User: A proline on a strand of the bacterial sulphur oxidation protein SoxZ domain-containing protein sits where two loops of my nanobody meet. How is the site held?

Target: MKIRVPSSIKKGEEFQVRALVVHPMEIISRDKAGKMIEKNYNFVHTVSAAFNGKEIMRGEMTQSISANPTISFPMVAAEPGKLVITFEDTTGAKHSGSVDIKF

Starting nanobody: QVQLVESGGGLVQAGGSLRLSCAASGFTISSVDPAWFRRAPGKEREFVAAIRWSGGTTFYTDSVKGRFTISRDHAKNTVSLQMNSLRPEDTAVYYCAAVSILGDSGGDYIAFYWGQGTRVTVSA

Predicted complex (target, then binder):
Amino acid sequence: MKIRVPSSIKKGEEFQVRALVVHPMEIISRDKAGKMIEKNYNFVHTVSAAFNGKEIMRGEMTQSISANPTISFPMVAAEPGKLVITFEDTTGAKHSGSVDIKF
Amino acid sequence: QVQLVESGGGLVQAGGSLRLSCAASGFTISSVDPAWFRRAPGKEREFVAAIRWSGGTTFYTDSVKGRFTISRDHAKNTVSLQMNSLRPEDTAVYYCAAVSILGDSGGDYIAFYWGQGTRVTVSA
């Protein structure tokens, strides 16, 4: 997993968080009639962010998103701390990474 | 505190109109692509409309095309949903959301901040 934040972050100022998870993101396959081929598709469906142990963002993802999904969301930090981002897939696996937010 | 606050819900007769509005606090609304979702009684939350803030490209679910219009207000930093020709099946709690629209189709998105919702009831 890769997490990117600006190199210079100021207390109380909005900044963008970008995260990429390495994941195949199986796309729904369909037959000639357009009917979904039944199988257990493996895709990331949820992302969450916790700052200093408190959840600040919980995201829902559509199933058609391509491999190695990237998210971007705005955040404000009132104090320094640890940002943890977790992606959860349909197998129940959790893919986590962290970055320190410093002023 | 990140917040999205909806307003403008209420009771309306079929064929009538309502305008919903959403304001962001704790972040700048132009940093996201705002969207509307809805949850009808006994159903799961479904996508209604989104606008890519940059450039103003709009996306709608098929059942609302031609009746609902999403718009952005740069001066007020708000997003609105104009709902015309309302039908009883439009009855739902409507949620403002901050999304990231991926690609050009509007079918791929990540919805990461949510409002508490405003109730819309359309009577026959």

Reply: That proline, target Pro74, is surrounded by binder Phe27, Ser31 and Val32 from CDR1 and Phe112 and Tyr113 from CDR3, numbering each chain sequentially. CDR3 also pairs backbone to backbone with target Glu60 and Thr62, while CDR1 hydrogen-bonds to target Glu14. All structures and outcomes here are computed predictions, unconfirmed by experiment. Each variant is compared with the parent, the best design so far.

User: What does T28K do in CDR1?

Reply: Predicted affinity is about unchanged, so the parent stays. Lysine keeps the backbone hydrogen bond to target Glu14 and replaces threonine's side-chain bond with packing. Its positive charge brings no evident benefit.

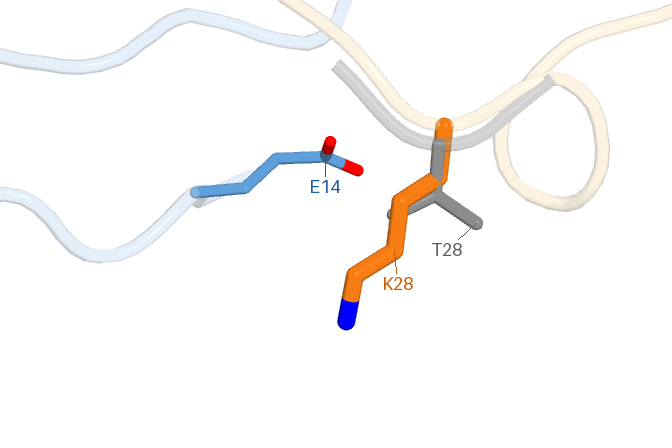
T28K beside target Glu14, with the old side chain gray, the new one orange and target residues blue. Here and below, any dashes link polar atoms that lie close in one sampled model; the text follows the consensus of the predictions, so the two can differ.

User: And V32A/I110L, across CDR1 and CDR3?

Reply: Predicted affinity is lower. Alanine loses valine's contact with target Pro74, while leucine keeps target Met61 and Ile71 and adds Val47 and Gly59. Uncovering the proline may outweigh that extra packing, though the edits are not separated.

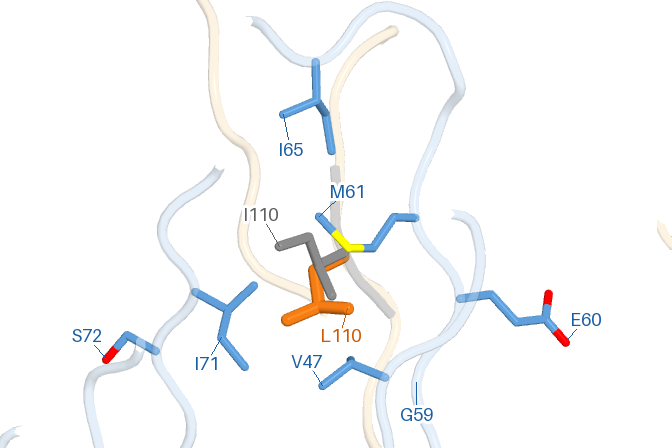
I110L among target Val47, Gly59, Met61 and Ile71.

User: What about D108S in CDR3?

Reply: Predicted affinity is higher, and this variant becomes the parent. Serine gives up aspartate's packing against target Ser64 and Ile65 but keeps the hydrogen bond to Ser64, which the backbone of binder Gly107 now also reaches. A small, neutral side chain may let the loop settle better.

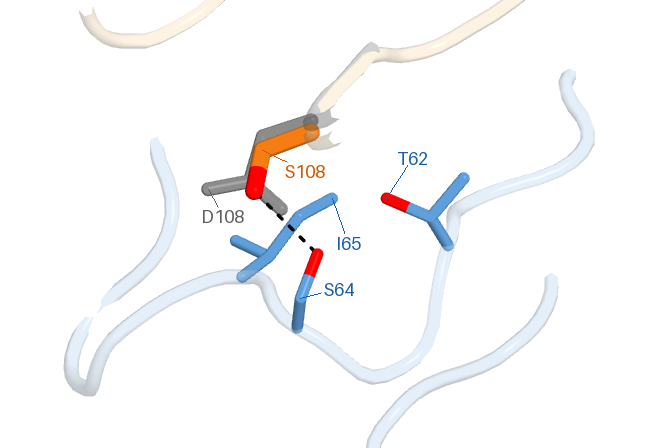
D108S beside target Thr62, Ser64 and Ile65.

User: How does T28R/S31L fare in CDR1?

Reply: It gives much lower predicted affinity. In the parent, both residues hydrogen-bond to target Glu14, and binder Ser31 touches target Pro74. The variant cannot be placed reliably, so its contacts are unknown. Replacing serine's small hydroxyl side chain with a bulky nonpolar one is a possible cause.

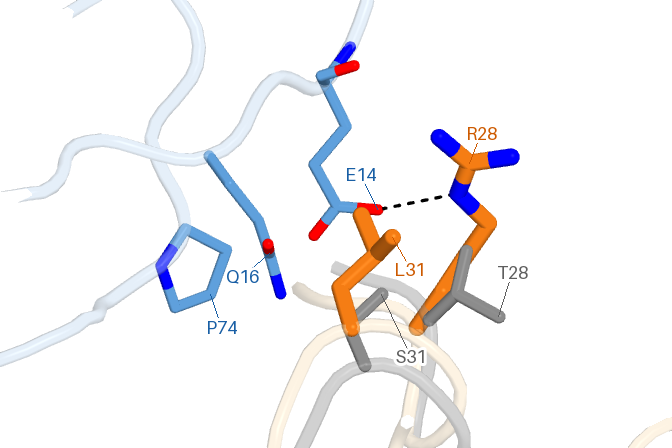
T28R/S31L with target Glu14, Gln16 and Pro74.

User: What comes of S100Q/I110V in CDR3?

Reply: Predicted affinity is much higher, and both edits are carried forward. Binder Ser100 only grazes target Ser72, whereas the longer glutamine lies against Ile71 and Ser72 and hydrogen-bonds to the latter's backbone. Binder Val110 keeps target Met61 and trades Ile71 for Gly59. The smaller valine may make room for glutamine, so neither gets sole credit.

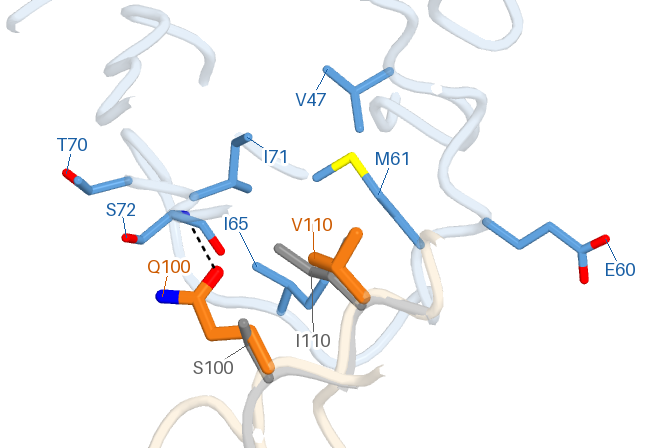
S100Q/I110V among target Met61, Ile71 and Ser72.

User: And L102G, in the same loop?

Reply: The result is lower predicted affinity. Leucine covers target Ile65, and glycine has no side chain to replace that hydrophobic contact. Binder Gln100 also stops packing against target Ser72, perhaps because the loop is looser.

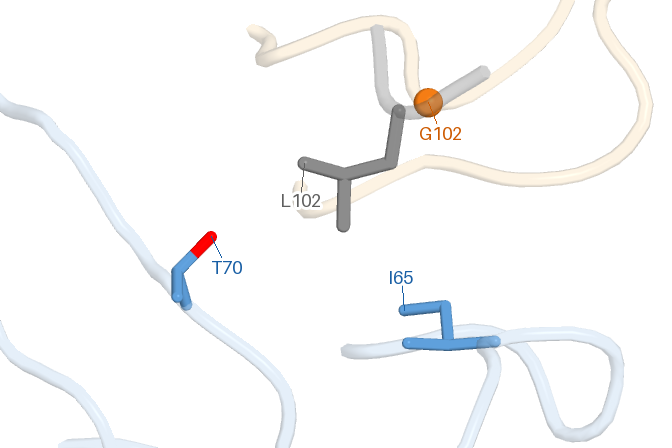
L102G near target Ile65 and Thr70.

User: What about L102V/Y109V/A111G, all in CDR3?

Reply: Predicted affinity is much lower. Binder Val102 still touches target Ile65, and the backbone pairing with target Glu60 and Thr62 survives. However, tyrosine's packing against Thr62 disappears, as do the bonds from binder Gly107 to target Thr62 and Ser64. The original side chains may support the loop's shape.

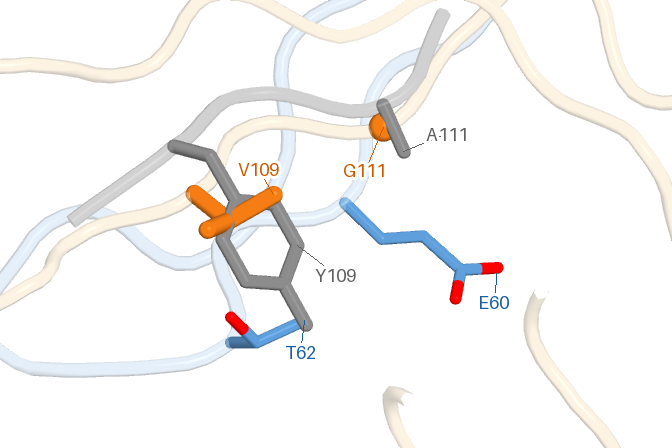
Y109V/A111G alongside target Glu60 and Thr62.

User: What does G107L do in CDR3?

Reply: It leaves predicted affinity essentially level, and the parent is kept. Leucine makes the same backbone hydrogen bonds to target Thr62 and Ser64 as glycine, and its side chain finds no steady partner.

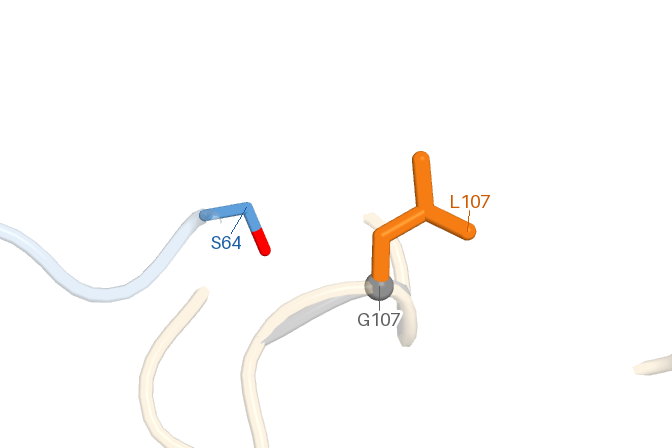
G107L next to target Ser64.

User: And V32L/S54R, in CDR1 and CDR2?

Reply: This pair has much lower predicted affinity. Leucine touches target Pro74 as valine does, and binder position 54 has no steady contact either way. Elsewhere, binder Thr28 loses its side-chain bond to target Glu14, and binder Ser31 and Gln100 lose packing, although Phe112 gains some. The loops may shift, but the contacts do not show which edit is responsible.

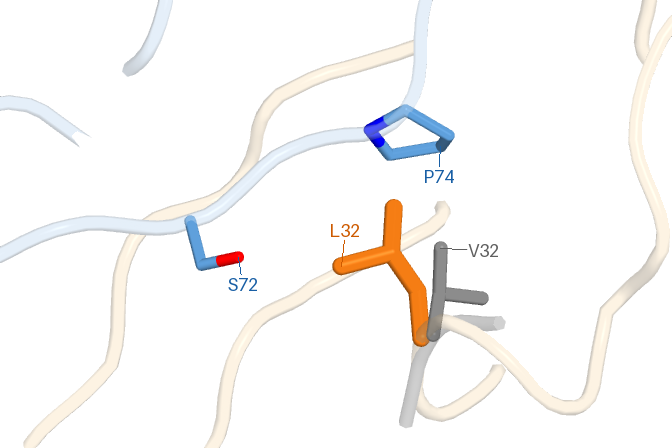
V32L beside target Ser72 and Pro74.

User: How about G106P/G107Y/S108N in CDR3?

Reply: Predicted affinity is lower. Binder position 106 remains without a steady contact, Tyr107 loses the backbone bond to target Ser64, and Asn108 still bonds to Ser64 but lets go of its backbone and of target Ile65. Binder Phe112 and Tyr113 also leave target Pro74, suggesting that reshaping this turn disturbs the loop further along.

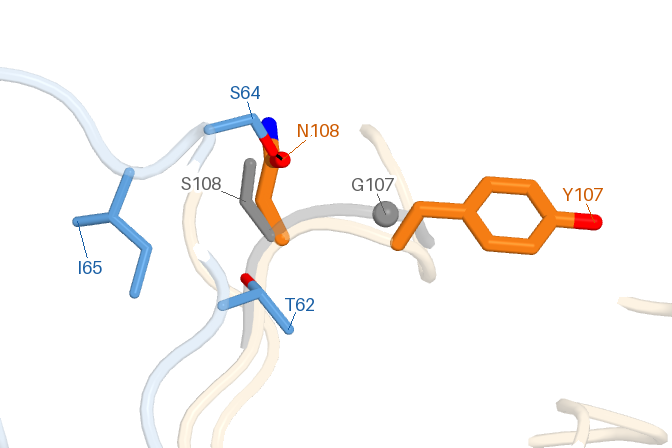
G107Y/S108N near target Thr62, Ser64 and Ile65.

User: What happens with F112H, late in CDR3?

Reply: Predicted affinity comes out lower. Histidine retains phenylalanine's contacts with target Met57 and Phe73 but not Pro74, which also loses binder Ser31. A smaller, more polar ring probably suits this hydrophobic patch less well.

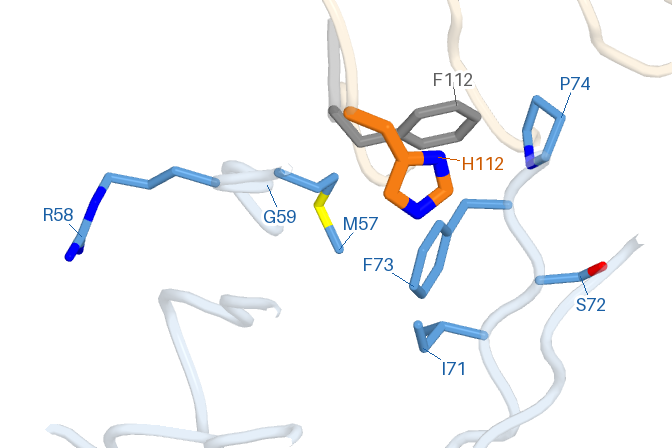
F112H among target Met57, Phe73 and Pro74.

User: And Q100T/Y109L, also in CDR3?

Reply: Predicted affinity is much lower. Threonine keeps the bond to the backbone of target Ser72 but lacks glutamine's packing against Ile71 and Ser72. Leucine still pairs with and touches target Thr62, though a further backbone bond there is lost. Either the shorter reach or the missing aromatic ring could matter.

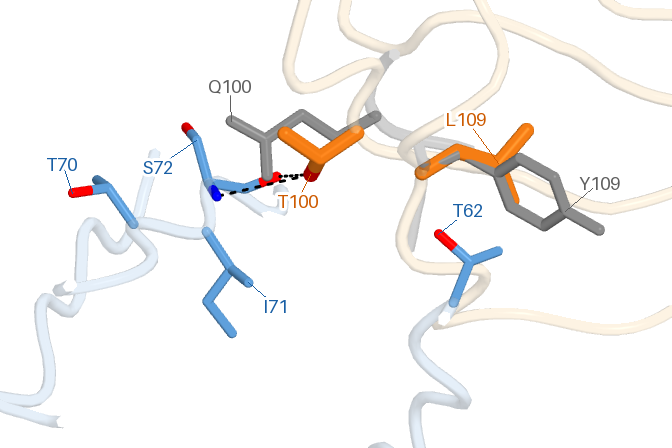
Q100T/Y109L with target Thr62, Ile71 and Ser72.

User: What about Y109V/A111V in that loop?

Reply: Much lower predicted affinity follows. Both positions keep their backbone pairing, but binder Val109 loses tyrosine's other contacts with target Thr62. The salt bridge from binder framework Arg45 to target Glu60 also breaks. Branched side chains may fit this stretch poorly even when the backbones still pair.

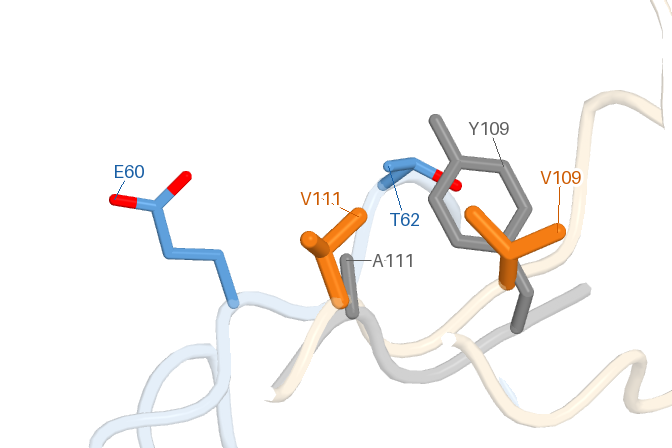
Y109V/A111V alongside target Glu60 and Thr62.

User: How does V32L/W53R/G107L fare, with an edit in each CDR?

Reply: Predicted affinity is higher, making this the parent. Binder Trp53 has no steady contact, whereas the long, polar arginine hydrogen-bonds to target Gln16 and the backbone of Ser72. Binder Leu32 reaches target Phe73 as well as Pro74, and Leu107 keeps glycine's backbone bonds. Binder Phe112 trades target Pro74 for Ile71. Arginine is a plausible contributor, since G107L alone is neutral and V32L also appears in a much poorer variant, but it is not isolated.

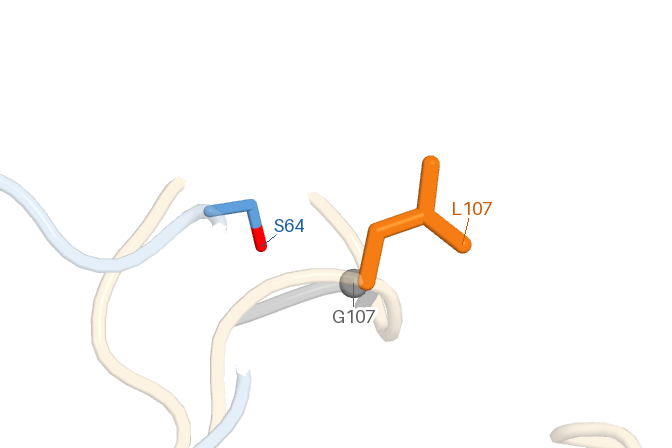
G107L beside target Ser64.

User: And S31G/S108N/Y109R, in CDR1 and CDR3?

Reply: Here predicted affinity is lower. Glycine keeps a backbone bond to target Gln16 but loses serine's hold on Glu14 and Pro74. Binder Asn108 and Leu107 each lose a bond to target Ser64, while Arg109 preserves tyrosine's contacts with target Thr62. The lost serines seem the likelier cause.

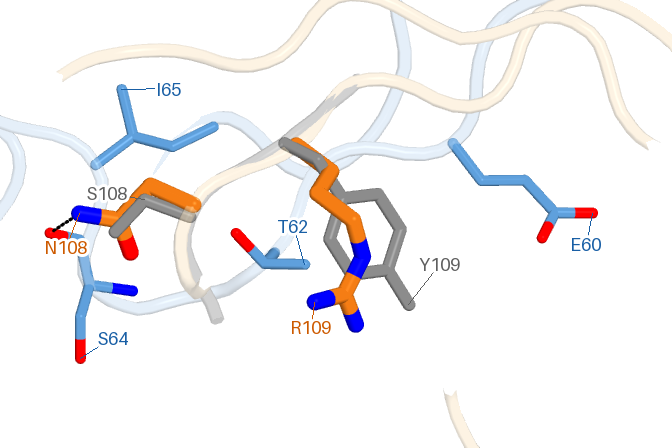
S108N/Y109R near target Glu60, Thr62, Ser64 and Ile65.

User: What does T28S/Q100S/S108G do in those loops?

Reply: It makes predicted affinity much lower. Binder Ser28 lets go of target Glu14, and Ser100 keeps its bond to target Ser72 but loses Thr70 and Ile71. Binder Gly108 loses the bonds to target Ser64 and only brushes Thr62 and Ile65. Shortening all three side chains probably weakens several anchors at once.

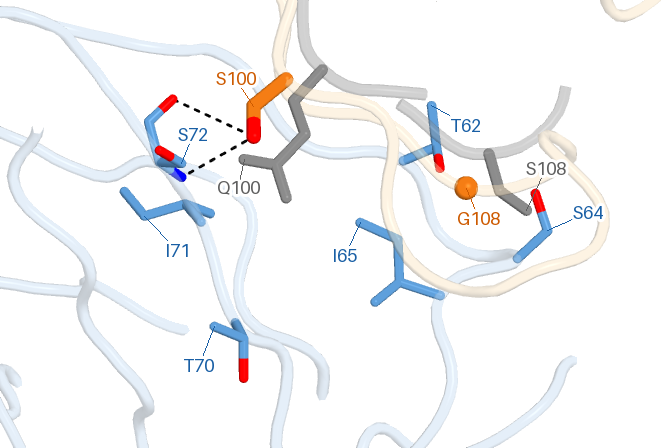
Q100S/S108G with target Ser64, Ile65, Thr70, Ile71 and Ser72.

User: What about L32Q/R53Y/Y113F, across the three CDRs?

Reply: Predicted affinity is lower. Binder Gln32 keeps target Pro74 but swaps packing against Phe73 for a bond to the Ser72 backbone. Binder Tyr53 loses arginine's hydrogen bonds. Binder Phe113 rests against target Met57 and Pro74, where tyrosine only skims Ile56 and Met57, but that apparently does not offset the losses.

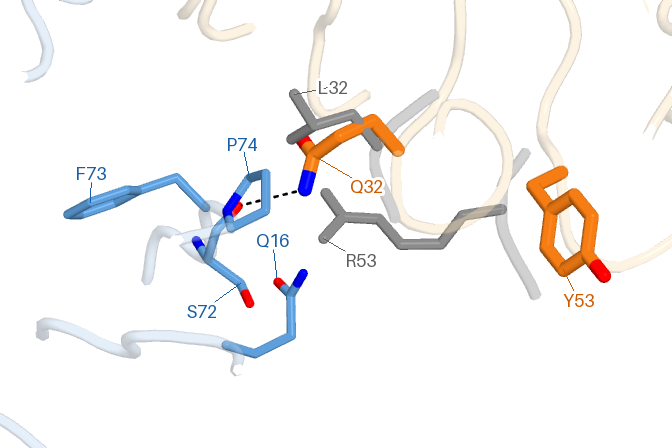
L32Q/R53Y among target Gln16, Ser72, Phe73 and Pro74.

User: Which design is best overall?

Reply: The one carrying V32L/W53R/S100Q/G107L/D108S/I110V, with a confidently modelled interface and much higher predicted affinity than the start.

Final nanobody: QVQLVESGGGLVQAGGSLRLSCAASGFTISSLDPAWFRRAPGKEREFVAAIRRSGGTTFYTDSVKGRFTISRDHAKNTVSLQMNSLRPEDTAVYYCAAVQILGDSGLSYVAFYWGQGTRVTVSA

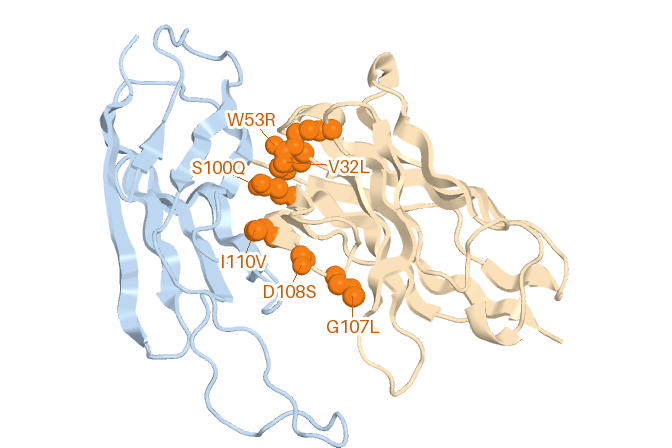
The final complex, with the target pale blue, the binder pale orange and side chains that differ from the start as orange spheres.

User: So what does this target want from a binder?

Reply: The predictions favor a CDR3 whose backbone pairs with target Glu60 and Thr62 through binder Ala111 and Tyr109, beside the salt bridge from framework Arg45. They favor nonpolar cover around it: binder Phe27 and Leu32 on target Pro74, Leu102 on target Ile65, Val110 on target Met61, and Phe112 on target Met57 and Phe73.

Polar positions appear to need the right length. Long binder side chains, Gln100 and Arg53, reach the backbone of target Ser72, while small hydroxyl residues suit binder position 31 by target Glu14 and position 108 by target Ser64. Binder position 28 tolerates lysine, and 107 tolerates leucine.

The predictions disfavor removing the side chain of binder Leu102 or putting histidine at 112. With less certainty, because those edits come in groups, they also disfavor shortening Gln100, placing valine or leucine at 109, and replacing Ser31, Arg53 or Ser108.